Interviewer: What is the target, and where does the binder sit on it?

Designer: The target is TusA, a small sulfurtransferase. The binder is a nanobody, modelled against a mostly helical face and a neighboring loop that carries cysteine and proline. All the structures and binding effects here are inferred by computation, and none is measured.

Interviewer: The target sequence is MGDATDIKPDSILDVKGLCCPMPVVKAKKAIDGLEQGQIMEIIGTDAGSKGDIPAWAKRAGHEFIGSTEENGGEVFHFFVKKG

The starting nanobody is EVQLVESGGGLVQPGGSLRLSCAASGRTDSILFTAWYRQAPGKGRELVAGIGESGSIYYADSVKGRFTISRDNAKNTLYLQMNSLRPEDTAVYYCAALAFEDDDDSGSPSDLRFYWGQGTLVTVSS

Predicted starting complex, target first:
């Protein structure tokens, strides 16, 4: 019974406590180490990343798969597939 | 590529105000993040305030309530309004942009690059 919420990432990047632009900067550095098609989970606390991560992924040629929130919207999980 | 030119620095007394401007030109549509950094003598460059692509705004704790970052997209200009200035605000202030760098290859690479202005000196002294 896997559903869309059962995404299993190949890499996890923890950027909690960092504010823009650092989540994007670190995400770019980390995804450069992945192979095409691999999935990176990005975990952060910066609300601006809700717009910045998808925008970066699209413009960089990656696929933004989706995101989830926890702790009442304090922590965000973004999933990006290396393009 | 992106070019950034700062202006508005100068000498001001403690408690005074200054407004910095940063005019951007070139591939300004490639910018994801714009910011003001500052560097005091003998110290590293630190982020003062920034605006992300989504319009989110960040301020360093040391300037919250005193500095206001804004931008005028029609003029491709970033501003920093600095009020209630203190001697510890003395530094060279740099405009910075994080932007995509396209090359000529059709592969459309996704590199991000920081672009920097030359800096504008702010001195707060009685």
């Amino acid at each position: 019974m896997g559903d869309a919420t059962d995404i299993k990432p190949d890499s996890i990047l923890d950027v909690k406590g960092l504010c823009c632009p650092m989540p994007v900067v670190k995400a770019k550095k980390a995804i450069d180490g992945l192979e095409q098609g691999q999935i990176m989970e990005i975990i952060g606390t910066d609300a601006g990343s809700k717009g910045d991560i998808p925008a970066w992924a699209k413009r960089a040629g990656h696929e933004f798969i989706g995101s989830t929130e926890e702790n009442g919207g304090e922590v965000f999980h973004f999933f990006v597939k290396k393009g | 590529e992106v070019q950034l030119v700062e202006s508005g620095g100068g000498l001001v007394q403690p408690g005074g105000s200054l407004r910095l401007s940063c005019a951007a030109s070139g591939r300004t549509d490639s910018i994801l993040f714009t910011a003001w950094y500052r560097q005091a003598p003998g110290k590293g460059r630190e982020l003062v305030a920034g605006i992300g692509e989504s319009g989110s705004i960040y301020y360093a704790d040391s300037v919250k309530g005193r500095f206001t970052i804004s931008r005028d997209n029609a003029k491709n200009t970033l501003y920093l309004q600095m009020n209630s200035l203190r001697p510890e605000d003395t530094a060279v202030y740099y405009c910075a942009a994080l932007a995509f760098e396209d090359d000529d290859d059709s592969g459309s690479p996704s590199d991000l690059r920081f672009y920097w202005g030359q800096g504008t000196l702010v001195t707060v002294s009685s």

With residues numbered sequentially along each chain, not by an antibody scheme, how do the two meet?

Designer: In the binder's CDR1, the backbones of Asp29 and Ser30 hydrogen-bond to target Arg59, Leu32 rests against target Trp56 and Arg59, and Phe33 covers target Cys20 and Pro21. In CDR2, Glu53 forms a salt bridge with target Arg59, Glu53 and Ser54 hydrogen-bond to target Asp52, and Tyr58 meets target Cys19. In CDR3, Phe100 and Ser110 lie against target Ala60, Asp111 pairs with target Lys28, and Leu112 contacts that lysine and target Trp56.

Interviewer: What does D111E do in CDR3?

Designer: Predicted binding is essentially unchanged. Binder Asp111 forms a salt bridge with target Lys28 but sits near the like charge of target Asp32. The longer glutamate keeps the bridge and avoids that neighbor, and binder Ser56 gains a hydrogen bond to target Asp52. These changes look favorable but bring no clear benefit, so the starting design remains the current lead.

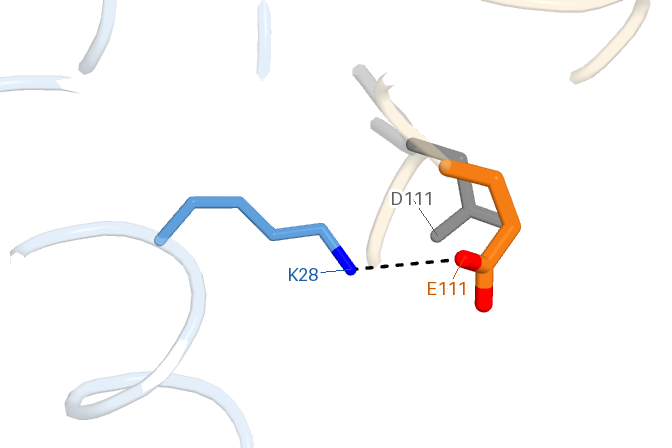
D111E beside target Lys28, with the old side chain in gray, the new one in orange and the target in blue. The close-ups each come from a single predicted structure, whose polar contacts are dashed; the text counts only contacts that most of the models share.

Interviewer: And A99T, in the same loop?

Designer: By the model, the design is about as likely to bind as before. Threonine adds a branch and a hydroxyl, but neither it nor the binder's original Ala99 makes lasting contact with TusA. The edit is not kept.

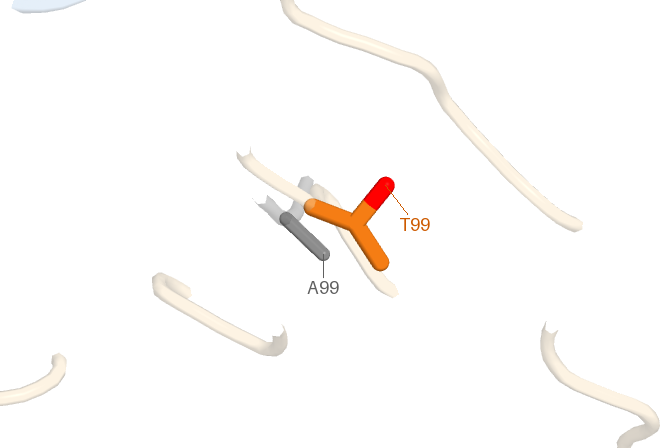
A99T, with no target residue close enough to be drawn.

Interviewer: What about S110M?

Designer: It leaves predicted binding about the same. Binder Ser110 sits against target Ala60, whereas the long, flexible methionine only grazes target Lys28, Arg59 and Ala60. Binder Leu32 also loses its packing against target Arg59. The extra length seems to find no snug place, and serine stays.

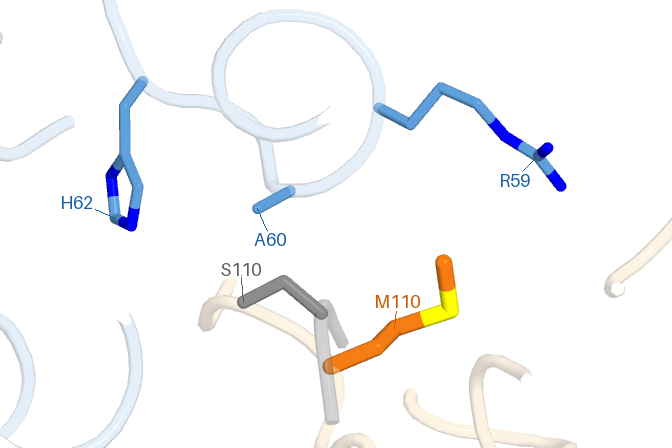
S110M with target Arg59, Ala60 and His62.

Interviewer: How does S110D compare with the current lead?

Designer: It is predicted neither to stabilize nor to destabilize the complex appreciably. Aspartate exchanges serine's contact with target Ala60 for glancing contact with target Lys28 and Asp32. Attraction to the lysine and repulsion from the acid may offset each other. The current lead stands.

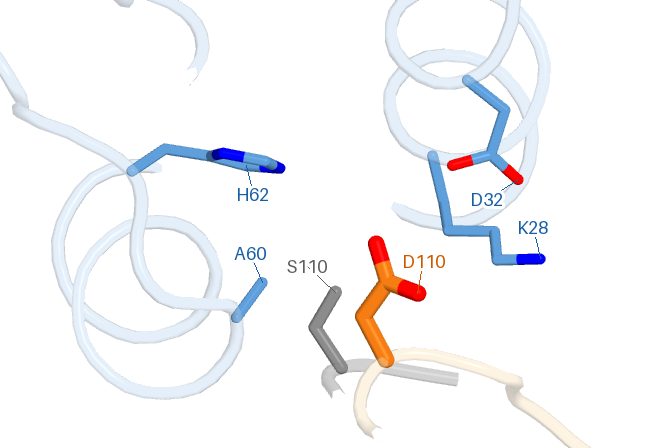
S110D with target Lys28, Asp32, Ala60 and His62.

Interviewer: In CDR1, what happens with L32I?

Designer: Predicted binding is improved, and this design becomes the current lead. Binder Leu32 lies against target Trp56 and Arg59, while Ile32 only brushes those residues and target Val24, so the contacts do not explain the gain. Isoleucine is similarly hydrophobic but branches closer to the backbone, which might suit the shape of the loop.

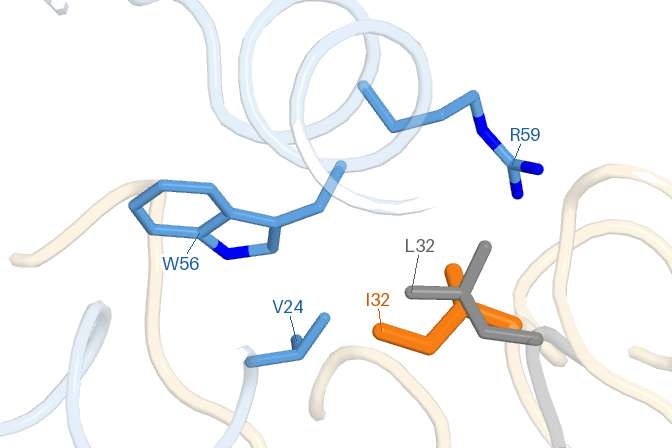
L32I with target Val24, Trp56 and Arg59.

Interviewer: What comes of combining F33L, F100N and P109W?

Designer: That design is far less likely to bind, by the model, and is dropped. In the current lead, binder Phe33 covers target Cys20 and Pro21, binder Phe100 lies on target Arg59 and Ala60, and binder Pro109 just reaches that alanine. The variant cannot be placed reliably, so its contacts are unknown. Shrinking one hydrophobic side chain, making another polar and exchanging a rigid proline for a bulky tryptophan could each cost something, but the blame cannot be assigned to one edit.

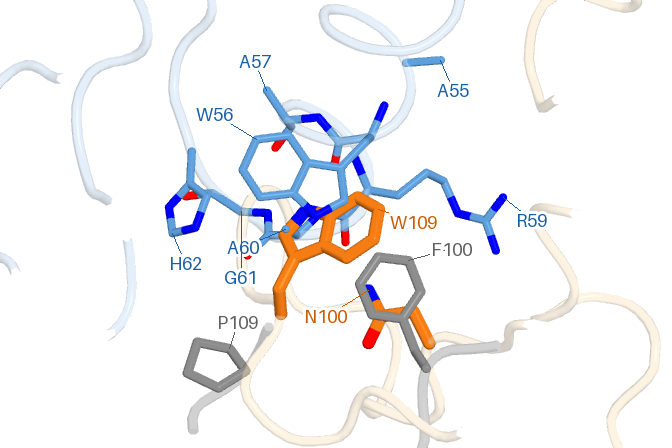
P109W and F100N, with the variant laid onto the earlier design's pose, near target residues including Trp56, Arg59 and Ala60.

Interviewer: What does L112V do on its own?

Designer: It reduces predicted binding. Binder Leu112 rests against target Lys28, whose side chain offers a nonpolar stretch beneath its charged tip. Valine is shorter and may fail to reach it, though the model gives no dependable placement of the variant to support that idea. Leucine stays.

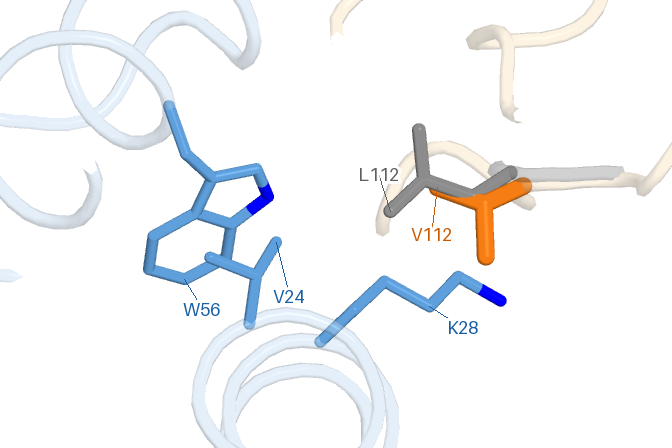
L112V, with the variant laid onto the earlier design's pose, near target Val24, Lys28 and Trp56.

Interviewer: In CDR2, how does G52L fare?

Designer: The edit is predicted to destabilize the complex. Binder Gly52 hardly reaches target Cys20 and Asp52. Leucine presses against both, and binder Ser56 gains a hydrogen bond to the backbone of target Gly48. However, binder Glu53 and Ser54 lose their backbone hydrogen bonds to target Asp52, and Glu53 loses its packing with target Ala55. The added bulk probably displaces the loop from a more useful position, so glycine is retained.

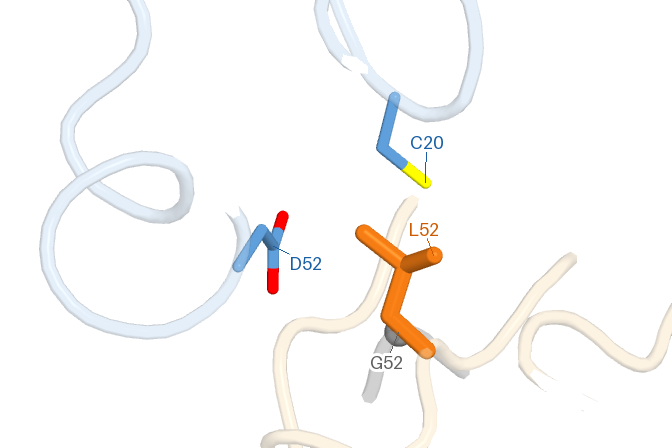
G52L with target Cys20 and Asp52.

Interviewer: And S108T, in CDR3?

Designer: There is no real change in predicted binding. Neither serine nor threonine at binder position 108 holds a contact with the target, so the added methyl group appears to have little to do. The edit is left out.

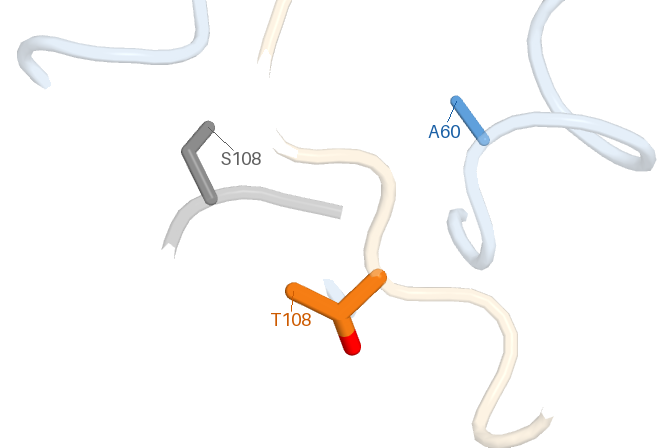
S108T near target Ala60, with the old binder laid onto the new pose.

Interviewer: What about D29A, I31L and P109V together?

Designer: The model finds this design about as likely to bind as the current lead. Binder Ala29 keeps the hydrogen bond that Asp29 makes to target Arg59, which is understandable because it comes from the backbone. Binder Leu31 makes a backbone hydrogen bond to the same arginine, which Ile31 only skims. Binder Val109 settles against target Asp32, replacing proline's faint contact with target Ala60. The edits may each be neutral or may cancel out, and none is carried forward.

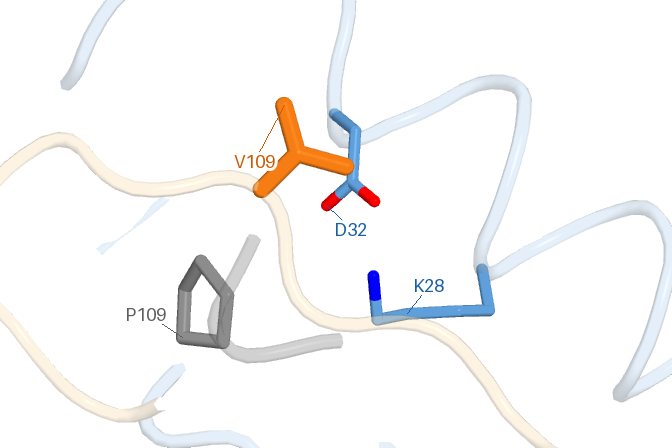
P109V with target Lys28 and Asp32, with the old binder laid onto the new pose.

Interviewer: What does D111E do now that the current lead carries Ile32?

Designer: This time predicted binding is improved, and the edit is kept. Like the aspartate, binder Glu111 forms a salt bridge with target Lys28 and lies near target Asp32, so relief of repulsion does not appear to be the reason. What is new is a hydrogen bond from the backbone of binder Ser110 to that lysine, which may account for the gain. Since the same edit is neutral in the starting design, its value seems to depend on the rest of the binder.

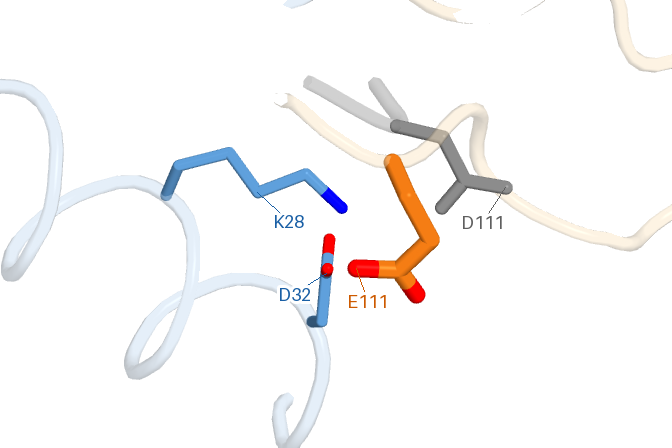
D111E with target Lys28 and Asp32.

Interviewer: How about F100L?

Designer: It is predicted to stabilize the complex and joins the current lead. Binder Leu100 preserves phenylalanine's contacts with target Arg59 and Ala60 and also reaches target Lys28. Binder Leu112 gains packing against target Val25, and binder Glu111 is no longer close to target Asp32. A smaller side chain that is still hydrophobic may let CDR3 settle more comfortably against the helices.

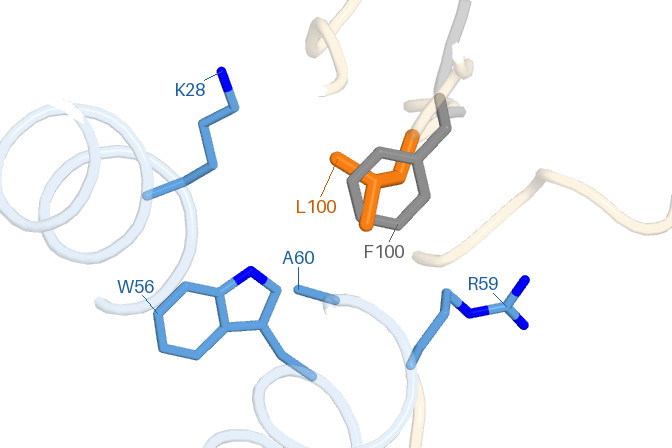
F100L with target Lys28, Trp56, Arg59 and Ala60.

Interviewer: What happens next door with A99S?

Designer: Predicted binding stays level, and alanine remains. Binder position 99 has no persistent target contact with either side chain. As with threonine earlier, a hydroxyl here seems to be tolerated without contributing.

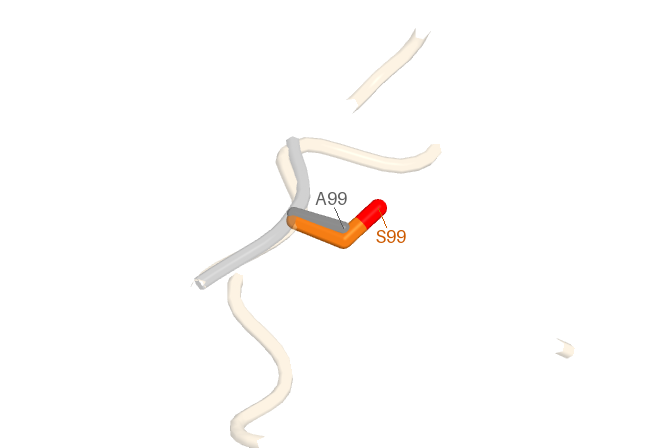
A99S, with no target residue near enough to be shown.

Interviewer: And G55R, in CDR2?

Designer: The design is less likely to bind, by the model, and is set aside. Binder Gly55 lightly touches target Asp52. Arginine could in principle pair with that acid, yet it makes no stable target contact. The contacts say little more, though glycine may permit a backbone turn that is harder for arginine to adopt.

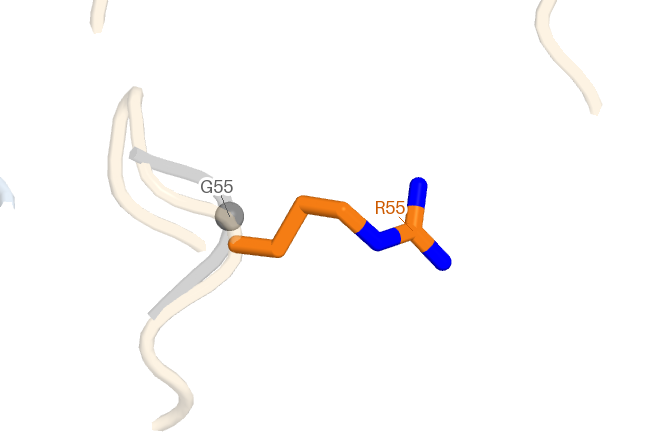
G55R, with no target residue close enough to appear.

Interviewer: What is the effect of S110Y?

Designer: Predicted binding is reduced, so serine stays. Binder Tyr110 retains the backbone hydrogen bond to target Lys28 and adds contact with target Ala60, but binder Leu100 loses its packing against the lysine. Methionine and aspartate are neutral here in the starting design, so the trouble may be the large, rigid ring disturbing this particular arrangement of CDR3.

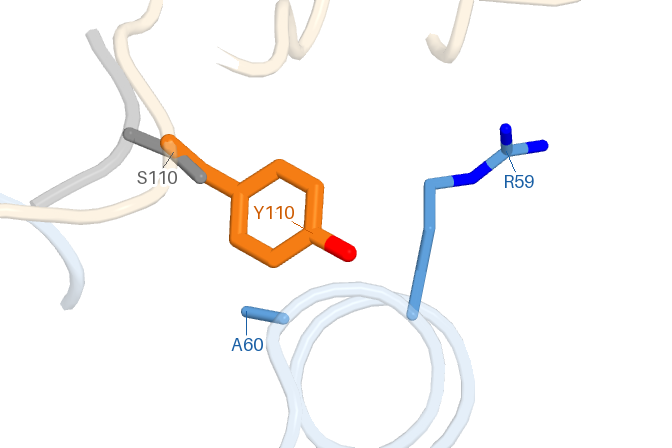
S110Y with target Arg59 and Ala60.

Interviewer: How does the design with E53D, D103T and F114W fare?

Designer: By the model it is more likely to bind, and it becomes the current lead. Binder Asp53 keeps glutamate's backbone hydrogen bond to target Asp52, contact with target Ala55 and salt bridge with target Arg59, and it now also nestles against that arginine. Binder Trp114 lies against target Pro21, which Phe114 only grazes, and binder Pro109 gains contact with target Asp32. Binder position 103 has no regular target contact before or after. The shorter acid and the broader ring are both plausible contributors, but no edit is isolated.

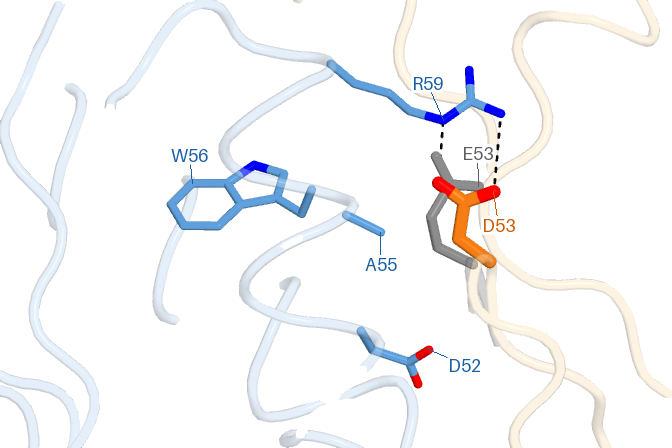
E53D with target Asp52, Ala55, Trp56 and Arg59.

Interviewer: Which design is best overall?

Designer: That one, carrying L32I, E53D, F100L, D103T, D111E and F114W. Its predicted binding is greatly improved over the start, although confidence in the modelled interface is moderate.

Its sequence is EVQLVESGGGLVQPGGSLRLSCAASGRTDSIIFTAWYRQAPGKGRELVAGIGDSGSIYYADSVKGRFTISRDNAKNTLYLQMNSLRPEDTAVYYCAALALEDTDDSGSPSELRWYWGQGTLVTVSS

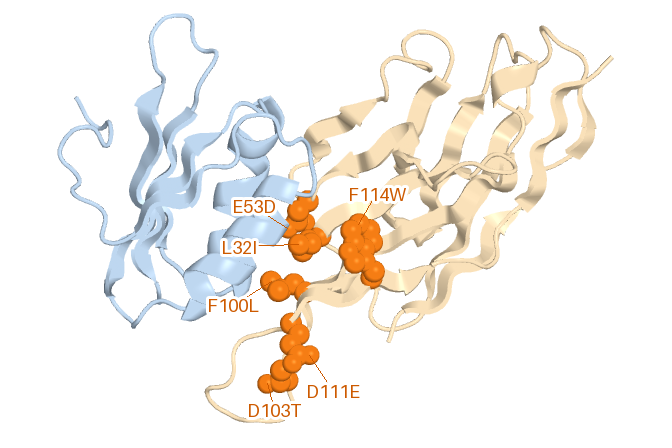
The whole final complex, with the target in pale blue, the binder in pale orange and the side chains that differ from the start as orange spheres.

Interviewer: So what does this target want from a binder?

Designer: The predictions favor polar contacts organized around target Arg59, Asp52 and Lys28. The arginine takes backbone hydrogen bonds from binder positions 29 and 31 and a salt bridge from an acid at 53. The aspartate takes hydrogen bonds from the CDR2 backbone and from binder Ser54 and Ser56. The lysine meets the backbone of binder Ser110. Glutamate is favored at binder position 111, although its salt bridge is not among the final design's contacts.

Around these, the predictions favor aliphatic side chains against the helices, namely binder Ile32, Leu100 and Leu112. Over the target's Cys19 to Pro21 loop, the best design places the aromatic rings of binder Phe33, Tyr58 and Trp114, along with Leu98. Small edits at binder positions 99 and 108 make little predicted difference. The model argues against replacing Gly52 or Gly55 with bulky residues, shortening Leu112, putting tyrosine at 110, or combining F33L, F100N and P109W. On this surface, a larger side chain that gains a contact while costing its neighbors theirs tends to reduce predicted binding.